Fitting an antibody to a mosquito rhodanese domain

A surface that mixes charged side chains with small nonpolar patches poses a chemical problem: a binder must cover the patches while compensating each polar group for the water it loses. Here that surface was a stretch of helices and loops on a rhodanese domain-containing protein from mosquitoes (Culicidae), and the binder was an antibody Fv. All structures and binding effects were computed predictions, and experiments might show otherwise.

Target: MSIATYEEVLDLPNHPEKLLIDVRGVDEVASTGAIPTAINIPLPTVERALQLPADEFKAKYGRDKPTPETEVIFSCKLGGRAQTATNTALGLGFTNAKNYKGSWTEWAAKQGK

Starting antibody: VH: QVQLQESGPGLVKPSETLSLTCTVSGFSISRYFWHWVRQAPGKGLEWLGVIYDDGDTYYNTPFTSRLTISVDTSKNQFSLKLSSVTAADTAVYYCARLYGDALDHWGQGTLVTVSS VL: EIVLTQSPDFQSVTPKEKVTITCRASQSVGSYLHWYQQKPDQSPKLLIKHASTLASGIPSRFSGSGSGTDFTLTINSLEAEDAATYYCQQSYSSPRTFGQGTKLEIK

Backbone model:
């Protein structure tokens, strides 16, 4: 199953081994803020990012590059772009990729933003 | 089905430029990272460099002044030029596709001999 | 630059034996270590990616293990067709590097 819940995302600060990737555009994230622990990799660049050398990924994004076993969770505004990113990651061999389907819209609502 | 085929002259004179082309079939060249690797006779594999999907490149340190990797998307090809060659550049040259962090498809290789 | 050192350089082996090849990295590469097989006069072929994941179409007699700096390729019941040179390769950092190779010959 490839869906992450609000509760799983809320708990991410307690799970440094998991990775949340916000695939919205840079301007979108700048205007709203980000979900805690998220790194921003806009959707058009996700496929390249997941294929970079691990040290280059860490230098660019500040987090360890995920391994095939890493639980990688994608978010966007409404879940659509995040599903595309999830499918891309699955095709690259990241078998624990998930879509936070509620994405920023759900997060913001539940956080009172 | 991805298939890769190297082509180019098998003999190059010292101080000249070695030039090879990798023709990719079965897949669009613009979607992946493309590598060149070589193997001197009786020796191991030596990584030369990569061209990324956006055309940016990274070359192995000994080759940074002599190596150019480029892509021609209209022909679904990428190329290697190695300038100022010496006998030490005699090798079988392979092109390869990077997918999922590993080189999962390789060309058959082409021997290039640098000799007077 | 990350140096990969394989052991042994050469091994003469008997069919059906278990064969173990090691690869040691000069610094941690996490799980970004891959194994290739190169039969005489052929291109390298991907065997194992990310230390332990078998590539598509590779027989289950091949397996890999390890993380960090120490990695092992195992061939559980050697076949005559496994006579080849085996290379480890890291994708942790650029330049990507290969081990020096381990040549297996069948008695």
């Amino acid at each position: 199953m490839s869906i992450a819940t609000y509760e799983e995302v809320l708990d991410l600060p307690n799970h440094p081994e998991k990775l949340l990737i916000d695939v919205r555009g840079v301007d979108e994230v700048a205007s709203t803020g980000a979900i805690p622990t998220a790194i921003n990799i806009p959707l058009p660049t996700v496929e390249r990012a997941l294929q970079l050398p691990a040290d280059e990924f860490k230098a660019k994004y500040g987090r360890d590059k995920p391994t095939p076993e890493t639980e990688v969770i994608f978010s966007c505004k409404l879940g659509g772009r995040a599903q595309t990113a999830t499918n891309t990651a699955l095709g690259l061999g990241f078998t624990n990729a998930k879509n936070y389907k509620g994405s920023w819209t759900e997060w913001a609502a539940k956080q009172g933003k | 089905q991805v298939q890769l085929q190297e082509s180019g002259p098998g003999l190059v004179k010292p101080s000249e430029t070695l030039s090879l082309t990798c023709t990719v079939s079965g897949f669009s060249i613009s979607r992946y990272f493309w590598h060149w690797v070589r193997q001197a006779p009786g020796k191991g594999l030596e990584w030369l460099g990569v061209i990324y999907d956006d055309g940016d490149t990274y070359y192995n340190t000994p080759f940074t002044s002599r190596l150019t990797i480029s892509v021609d998307t209209s022909k679904n090809q990428f190329s290697l030029k190695l300038s100022s060659v010496t006998a030490a550049d005699t090798a079988v040259y392979y092109c390869a596709r990077l997918y999922g962090d590993a080189l999962d498809h390789w060309g058959q290789g082409t021997l290039v001999t640098v000799s007077s | 630059e990350i140096v990969l050192t394989q052991s042994p350089d050469f091994q003469s082996v008997t069919p059906k034996e278990k064969v173990t090849i090691t690869c040691r990295a000069s610094q941690s590469v996490g799980s970004y270590l891959h194994w290739y097989q190169q039969k005489p006069d052929q291109s390298p072929k991907l065997l194992i990616k990310h230390a332990s994941t078998l590539a598509s179409g590779i027989p289950s007699r091949f397996s890999g293990s390890g993380s960090g700096t120490d990695f092992t390729l195992t061939i559980n019941s050697l076949e005559a067709e496994d006579a080849a040179t085996y290379y480890c390769q890291q994708s942790y950092s650029s330049p990507r590097t290969f081990g020096q190779g381990t040549k297996l010959e069948i008695k």

Numbering runs sequentially along each chain. Antibody residues are marked VH or VL, and all others belong to the target.

The first mutant combined VH Y52E and D56E in CDR-H2. VH Tyr52 had rested against Arg48 and hydrogen-bonded to Glu56, while VH Asp56 had no steady partner. The mutant was expected to bind less tightly than the current lead, at this point the starting antibody. It could not be placed reliably on the target. Replacing a ring with an acid near Glu56 may have hurt, but the swaps were not tested separately.

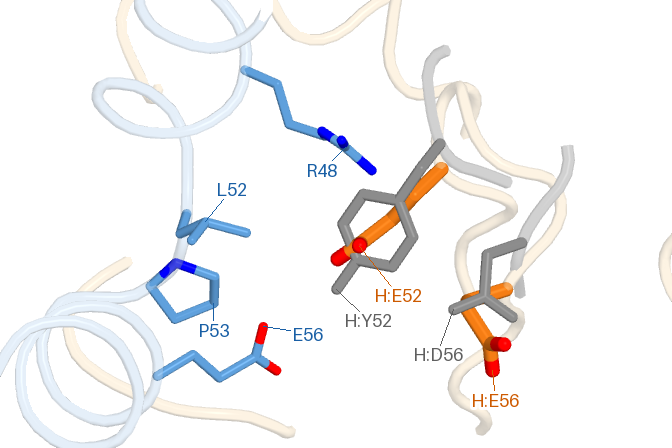
VH Y52E and D56E are shown near target Arg48 and Glu56, with old side chains gray, new ones orange and target residues blue. Dashes in these pictures mark polar contacts in a single prediction; the text follows the consensus of the predictions, so the two can differ.

VH D54E and D101L together altered two salt-bridging residues, paired with Arg48 and Lys65 respectively. Modeling suggested that the pair loosened binding, and it gave no dependable complex. One swap lengthened an acid and the other removed a charge, so either could have disturbed an ion pair.

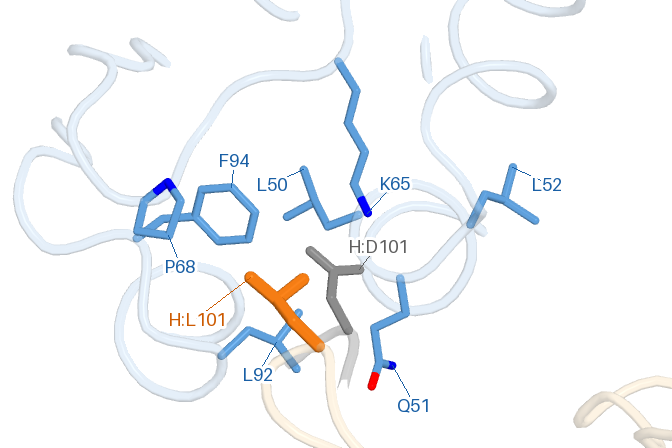
VH D101L is shown near target Lys65, Leu92 and Phe94.

VH D101F changed only the CDR-H3 partner of Lys65. Set against the current lead, its predicted binding was inferior. The ring lay against Leu92 and Phe94, and contacts appeared elsewhere with Gln51, Asp55 and Glu56, although VL Tyr92 lost its backbone hydrogen bond to Asp55. The added packing apparently did not repay the loss of the salt bridge.

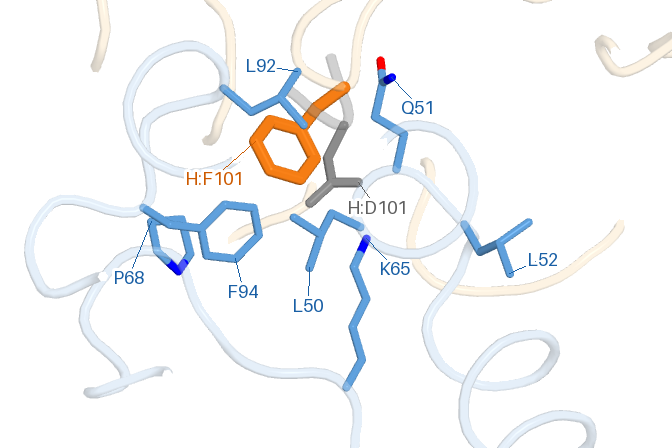
VH D101F is shown with target Lys65, Leu92 and Phe94.

VL Y92I replaced a CDR-L3 tyrosine that lay against Ala54 and Asp55 and formed backbone-to-backbone hydrogen bonds with both. The predicted interaction suffered greatly, and no reliable arrangement emerged. Isoleucine has the same backbone groups, so the ring may have been needed to seat them against the target helix.

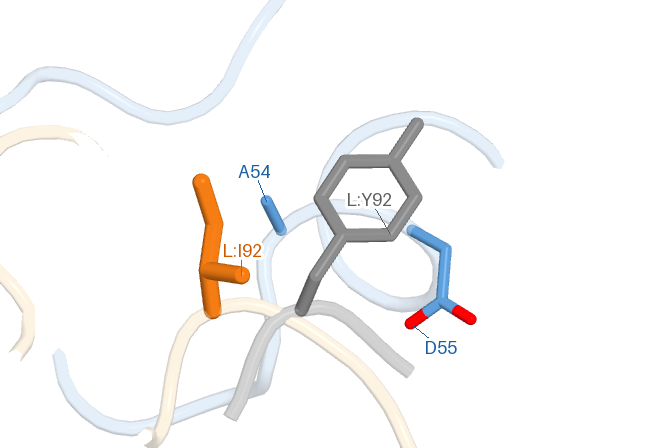
VL Y92I is shown beside target Ala54 and Asp55.

VH R31Y exchanged the CDR-H1 arginine that formed a salt bridge with Glu47. This mutant was expected to bind less tightly than the current lead. Its position on the target was uncertain, but a neutral tyrosine would offer Glu47 no countercharge, a likely cost.

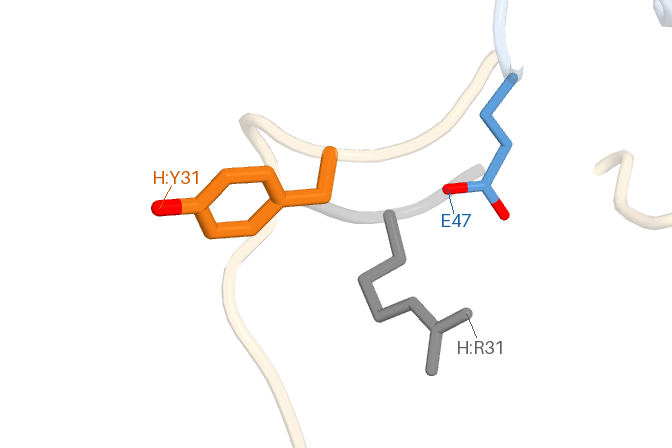
VH R31Y is shown beside target Glu47.

VH Y99L replaced a CDR-H3 tyrosine that touched Leu92 and hydrogen-bonded to the Gly91 backbone. The modeled complex suggested essentially unchanged binding, and the swap was not kept. The leucine only grazed Gln51 and Leu92, implying that the tyrosine's contacts had contributed little net benefit.

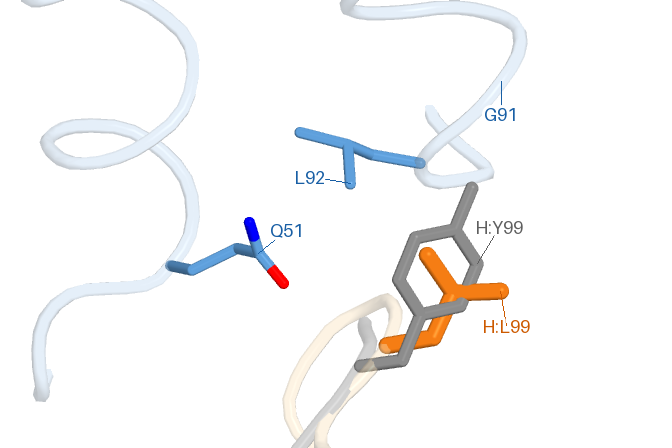
VH Y99L is shown with target Gln51, Gly91 and Leu92.

VH G100L added a side chain to the neighboring glycine, which had only brushed Gln51 and Leu92. Its computed binding was inferior to that of the current lead. No trustworthy complex resulted, perhaps because the loop needed glycine's small size or backbone freedom.

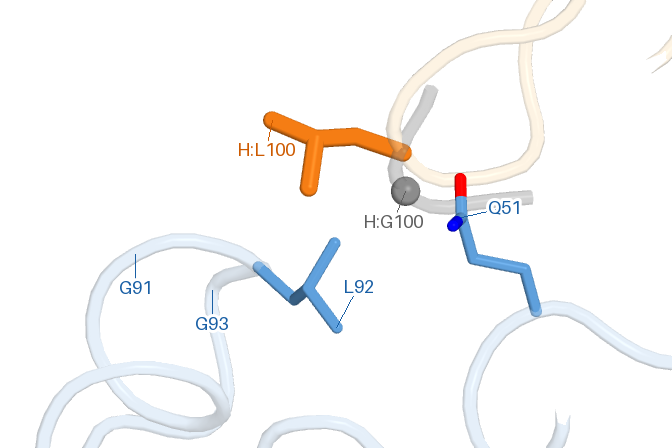
VH G100L is shown near target Gln51 and Leu92.

VH D101G removed the side chain that paired with Lys65. The predicted interaction suffered severely, with no well-defined binding geometry. Beyond losing the charge, the loop may have become too flexible with two glycines in a row.

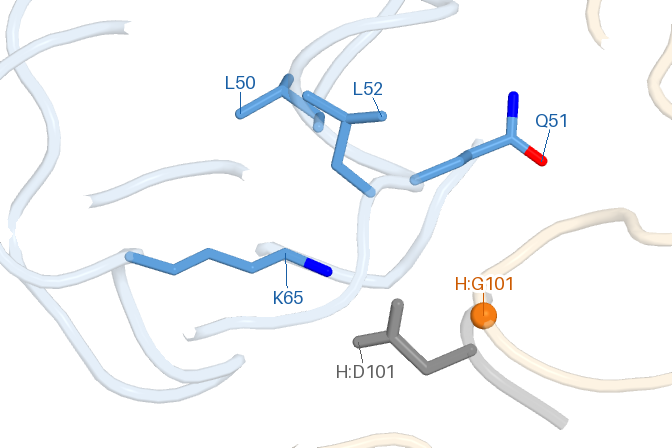
VH D101G is shown near target Gln51 and Lys65.

VH D101S put a small hydroxyl-bearing residue in place of the same salt-bridging aspartate. The mutant was expected to hold the target less tightly than the current lead. Serine scarcely reached Lys65, suggesting that polarity alone could not stand in for a carboxylate.

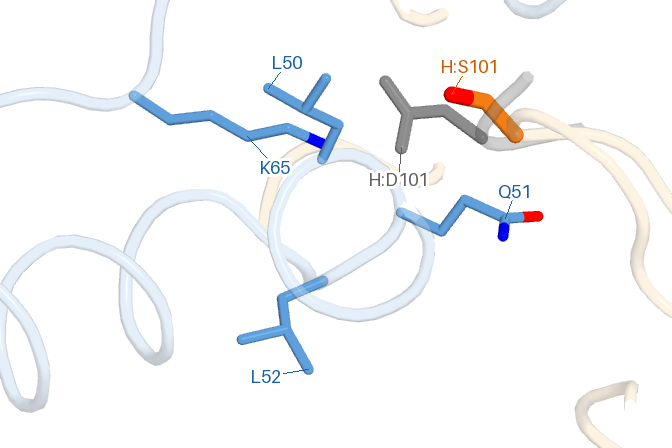
VH D101S is shown near target Leu52 and Lys65.

VH Y99H substituted a smaller ring for the tyrosine that contacted Gly91 and Leu92. The model indicated about the same binding, so the starting antibody remained the current lead. Histidine kept the Leu92 contact without the hydrogen bond to Gly91, again suggesting that this bond was dispensable.

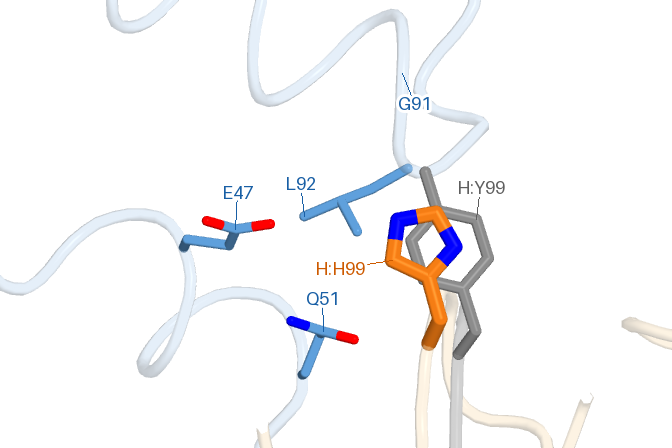
VH Y99H is shown with target Gly91 and Leu92.

Another mutant paired VH F33Q with VL Y32F. VH Phe33 had rested on Arg48 and Gln51, while VL Tyr32, in CDR-L1, had touched Ala54 and Lys65 and hydrogen-bonded to the backbone of Lys65 and Pro66. Predicted binding was superior, and this mutant became the current lead. VL Phe32 kept the packing without the hydrogen bonds, and VH Gln33 only skimmed Arg48 and Gln51. Nearby, VH Asp56 gained a salt bridge to Arg48, VH Leu98 settled against Gln51, and VH Asp53 lost its Arg48 contact. Removing the VH ring may have let its neighbors rearrange, but neither swap could be credited alone.

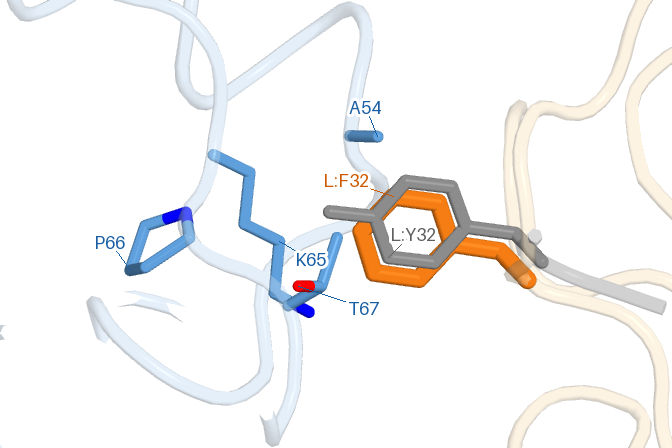
VL Y32F is shown with target Ala54, Lys65 and Pro66.

VH R31K and G100L changed the partner of Glu47 and the glycine whose backbone now hydrogen-bonded to Gln51. The computed interaction suffered badly, and the antibody found no dependable placement. Leucine had already been unfavorable alone, so the result did not show whether lysine could replace the arginine.

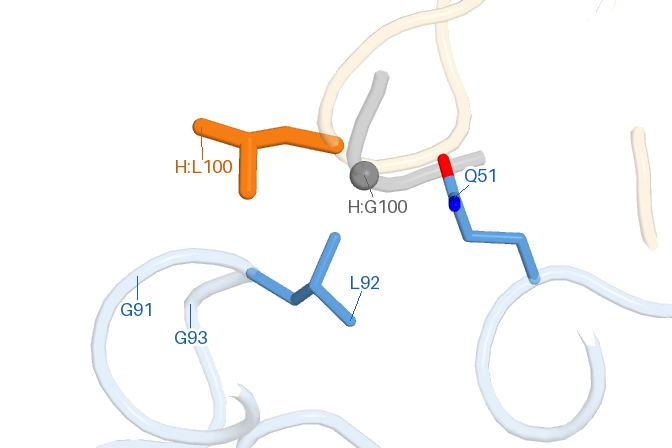
VH G100L is shown with target Gln51, Gly91 and Leu92.

VL S31I enlarged a CDR-L1 serine that made only glancing contact with Thr67. The mutant was expected to bind more tightly than the current lead, and it took over that role. Isoleucine nestled against Thr67, probably burying nonpolar surface that serine was too small to cover.

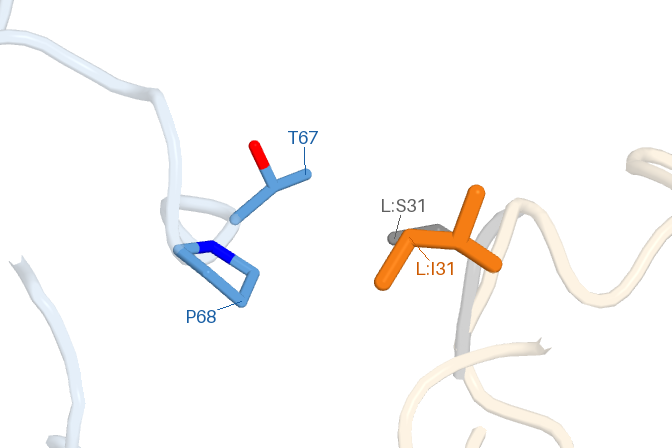
VL S31I is shown beside target Thr67 and Pro68.

VH G100K placed a long, positive side chain on the glycine bonded to Gln51. The modeled complex suggested much looser binding. Yet lysine kept that backbone bond, hydrogen-bonded to the Gly91 backbone and lay against Gly91 and Leu92, while VH Tyr99 lost its packing against Gly91. These contacts did not explain so large a loss; loop strain or the cost of partly burying a charge may have contributed.

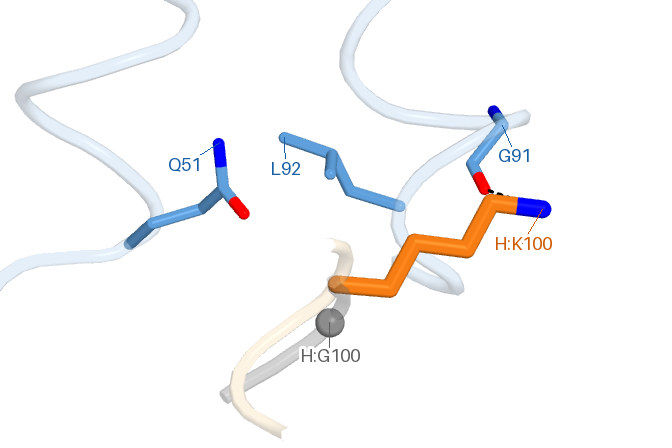
VH G100K is shown with target Gln51, Gly91 and Leu92.

VH D101T exchanged the acid paired with Lys65 for a branched, neutral residue. Against the current lead, predicted binding was far inferior. The complex was poorly defined, but loss of the charge was again the simplest explanation.

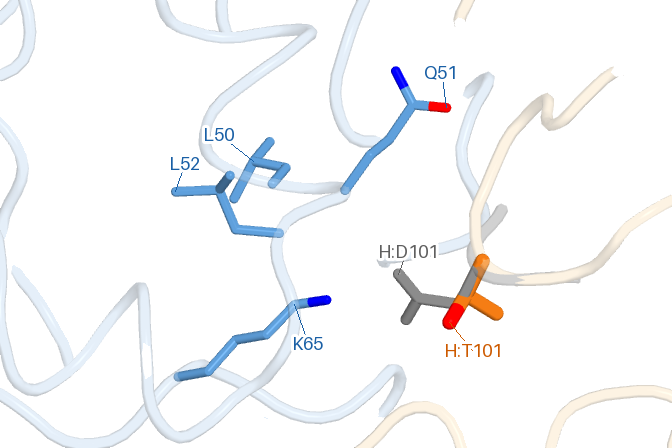
VH D101T is shown near target Gln51 and Lys65.

VH D56N converted to an amide the aspartate that now lay against Arg48 and formed a salt bridge with it. The predicted interaction benefited, and the swap was kept. VH Asn56 made no steady target contact, but VH Asp53 gained a salt bridge to Arg48 and VH Asp54 added packing against it. Neutralizing one of three clustered acids may have eased their mutual repulsion and let the others grip the arginine better.

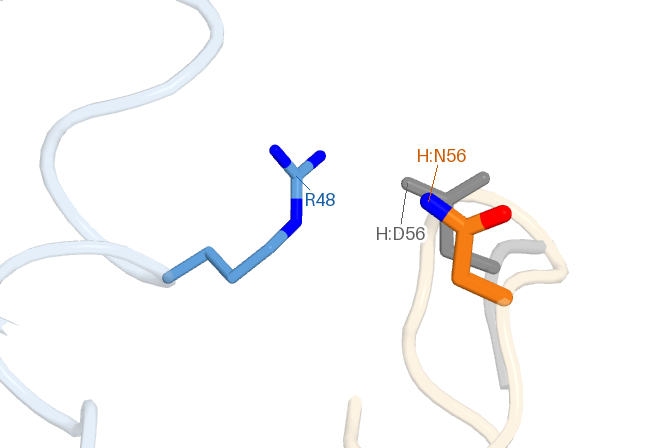
VH D56N is shown near target Arg48.

This mutant was the best design overall. It carried VH F33Q and D56N with VL S31I and Y32F, and its predicted binding was far better than that of the starting antibody.

Final antibody: VH: QVQLQESGPGLVKPSETLSLTCTVSGFSISRYQWHWVRQAPGKGLEWLGVIYDDGNTYYNTPFTSRLTISVDTSKNQFSLKLSSVTAADTAVYYCARLYGDALDHWGQGTLVTVSS VL: EIVLTQSPDFQSVTPKEKVTITCRASQSVGIFLHWYQQKPDQSPKLLIKHASTLASGIPSRFSGSGSGTDFTLTINSLEAEDAATYYCQQSYSSPRTFGQGTKLEIK

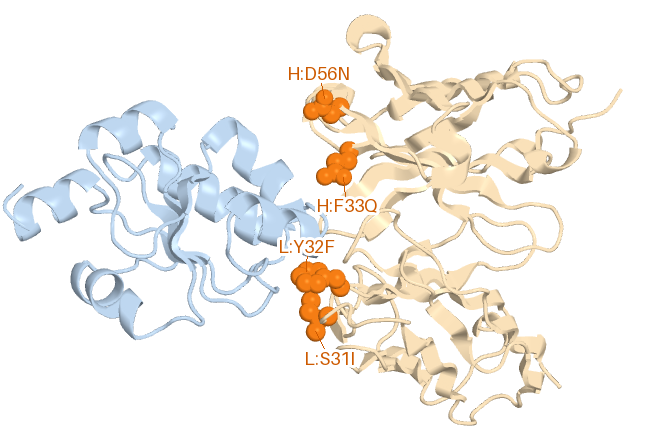
The final complex is shown with the target pale blue, the antibody pale orange and the side chains that differ from the start as orange spheres.

The predictions favored a binder that met the target's charges with well-placed partners: VH Arg31 for Glu47, VH Asp53 and VH Asp54 for Arg48, and VH Asp101 for Lys65. They also favored an aromatic VL Tyr92 against Ala54 and Asp55, a nonpolar VL Ile31 on Thr67, a neutral VH Asn56 beside the CDR-H2 acids, and VH Gly100 with its backbone bonded to Gln51. VH Gln33 and VL Phe32 were favored as a pair, VH Tyr52 stayed against Arg48, and VH position 99 tolerated leucine or histidine. The changes to avoid, according to the models, were neutralizing VH Asp101 or VH Arg31, adding bulk at VH Gly100, and trading the ring of VL Tyr92 for a branched chain.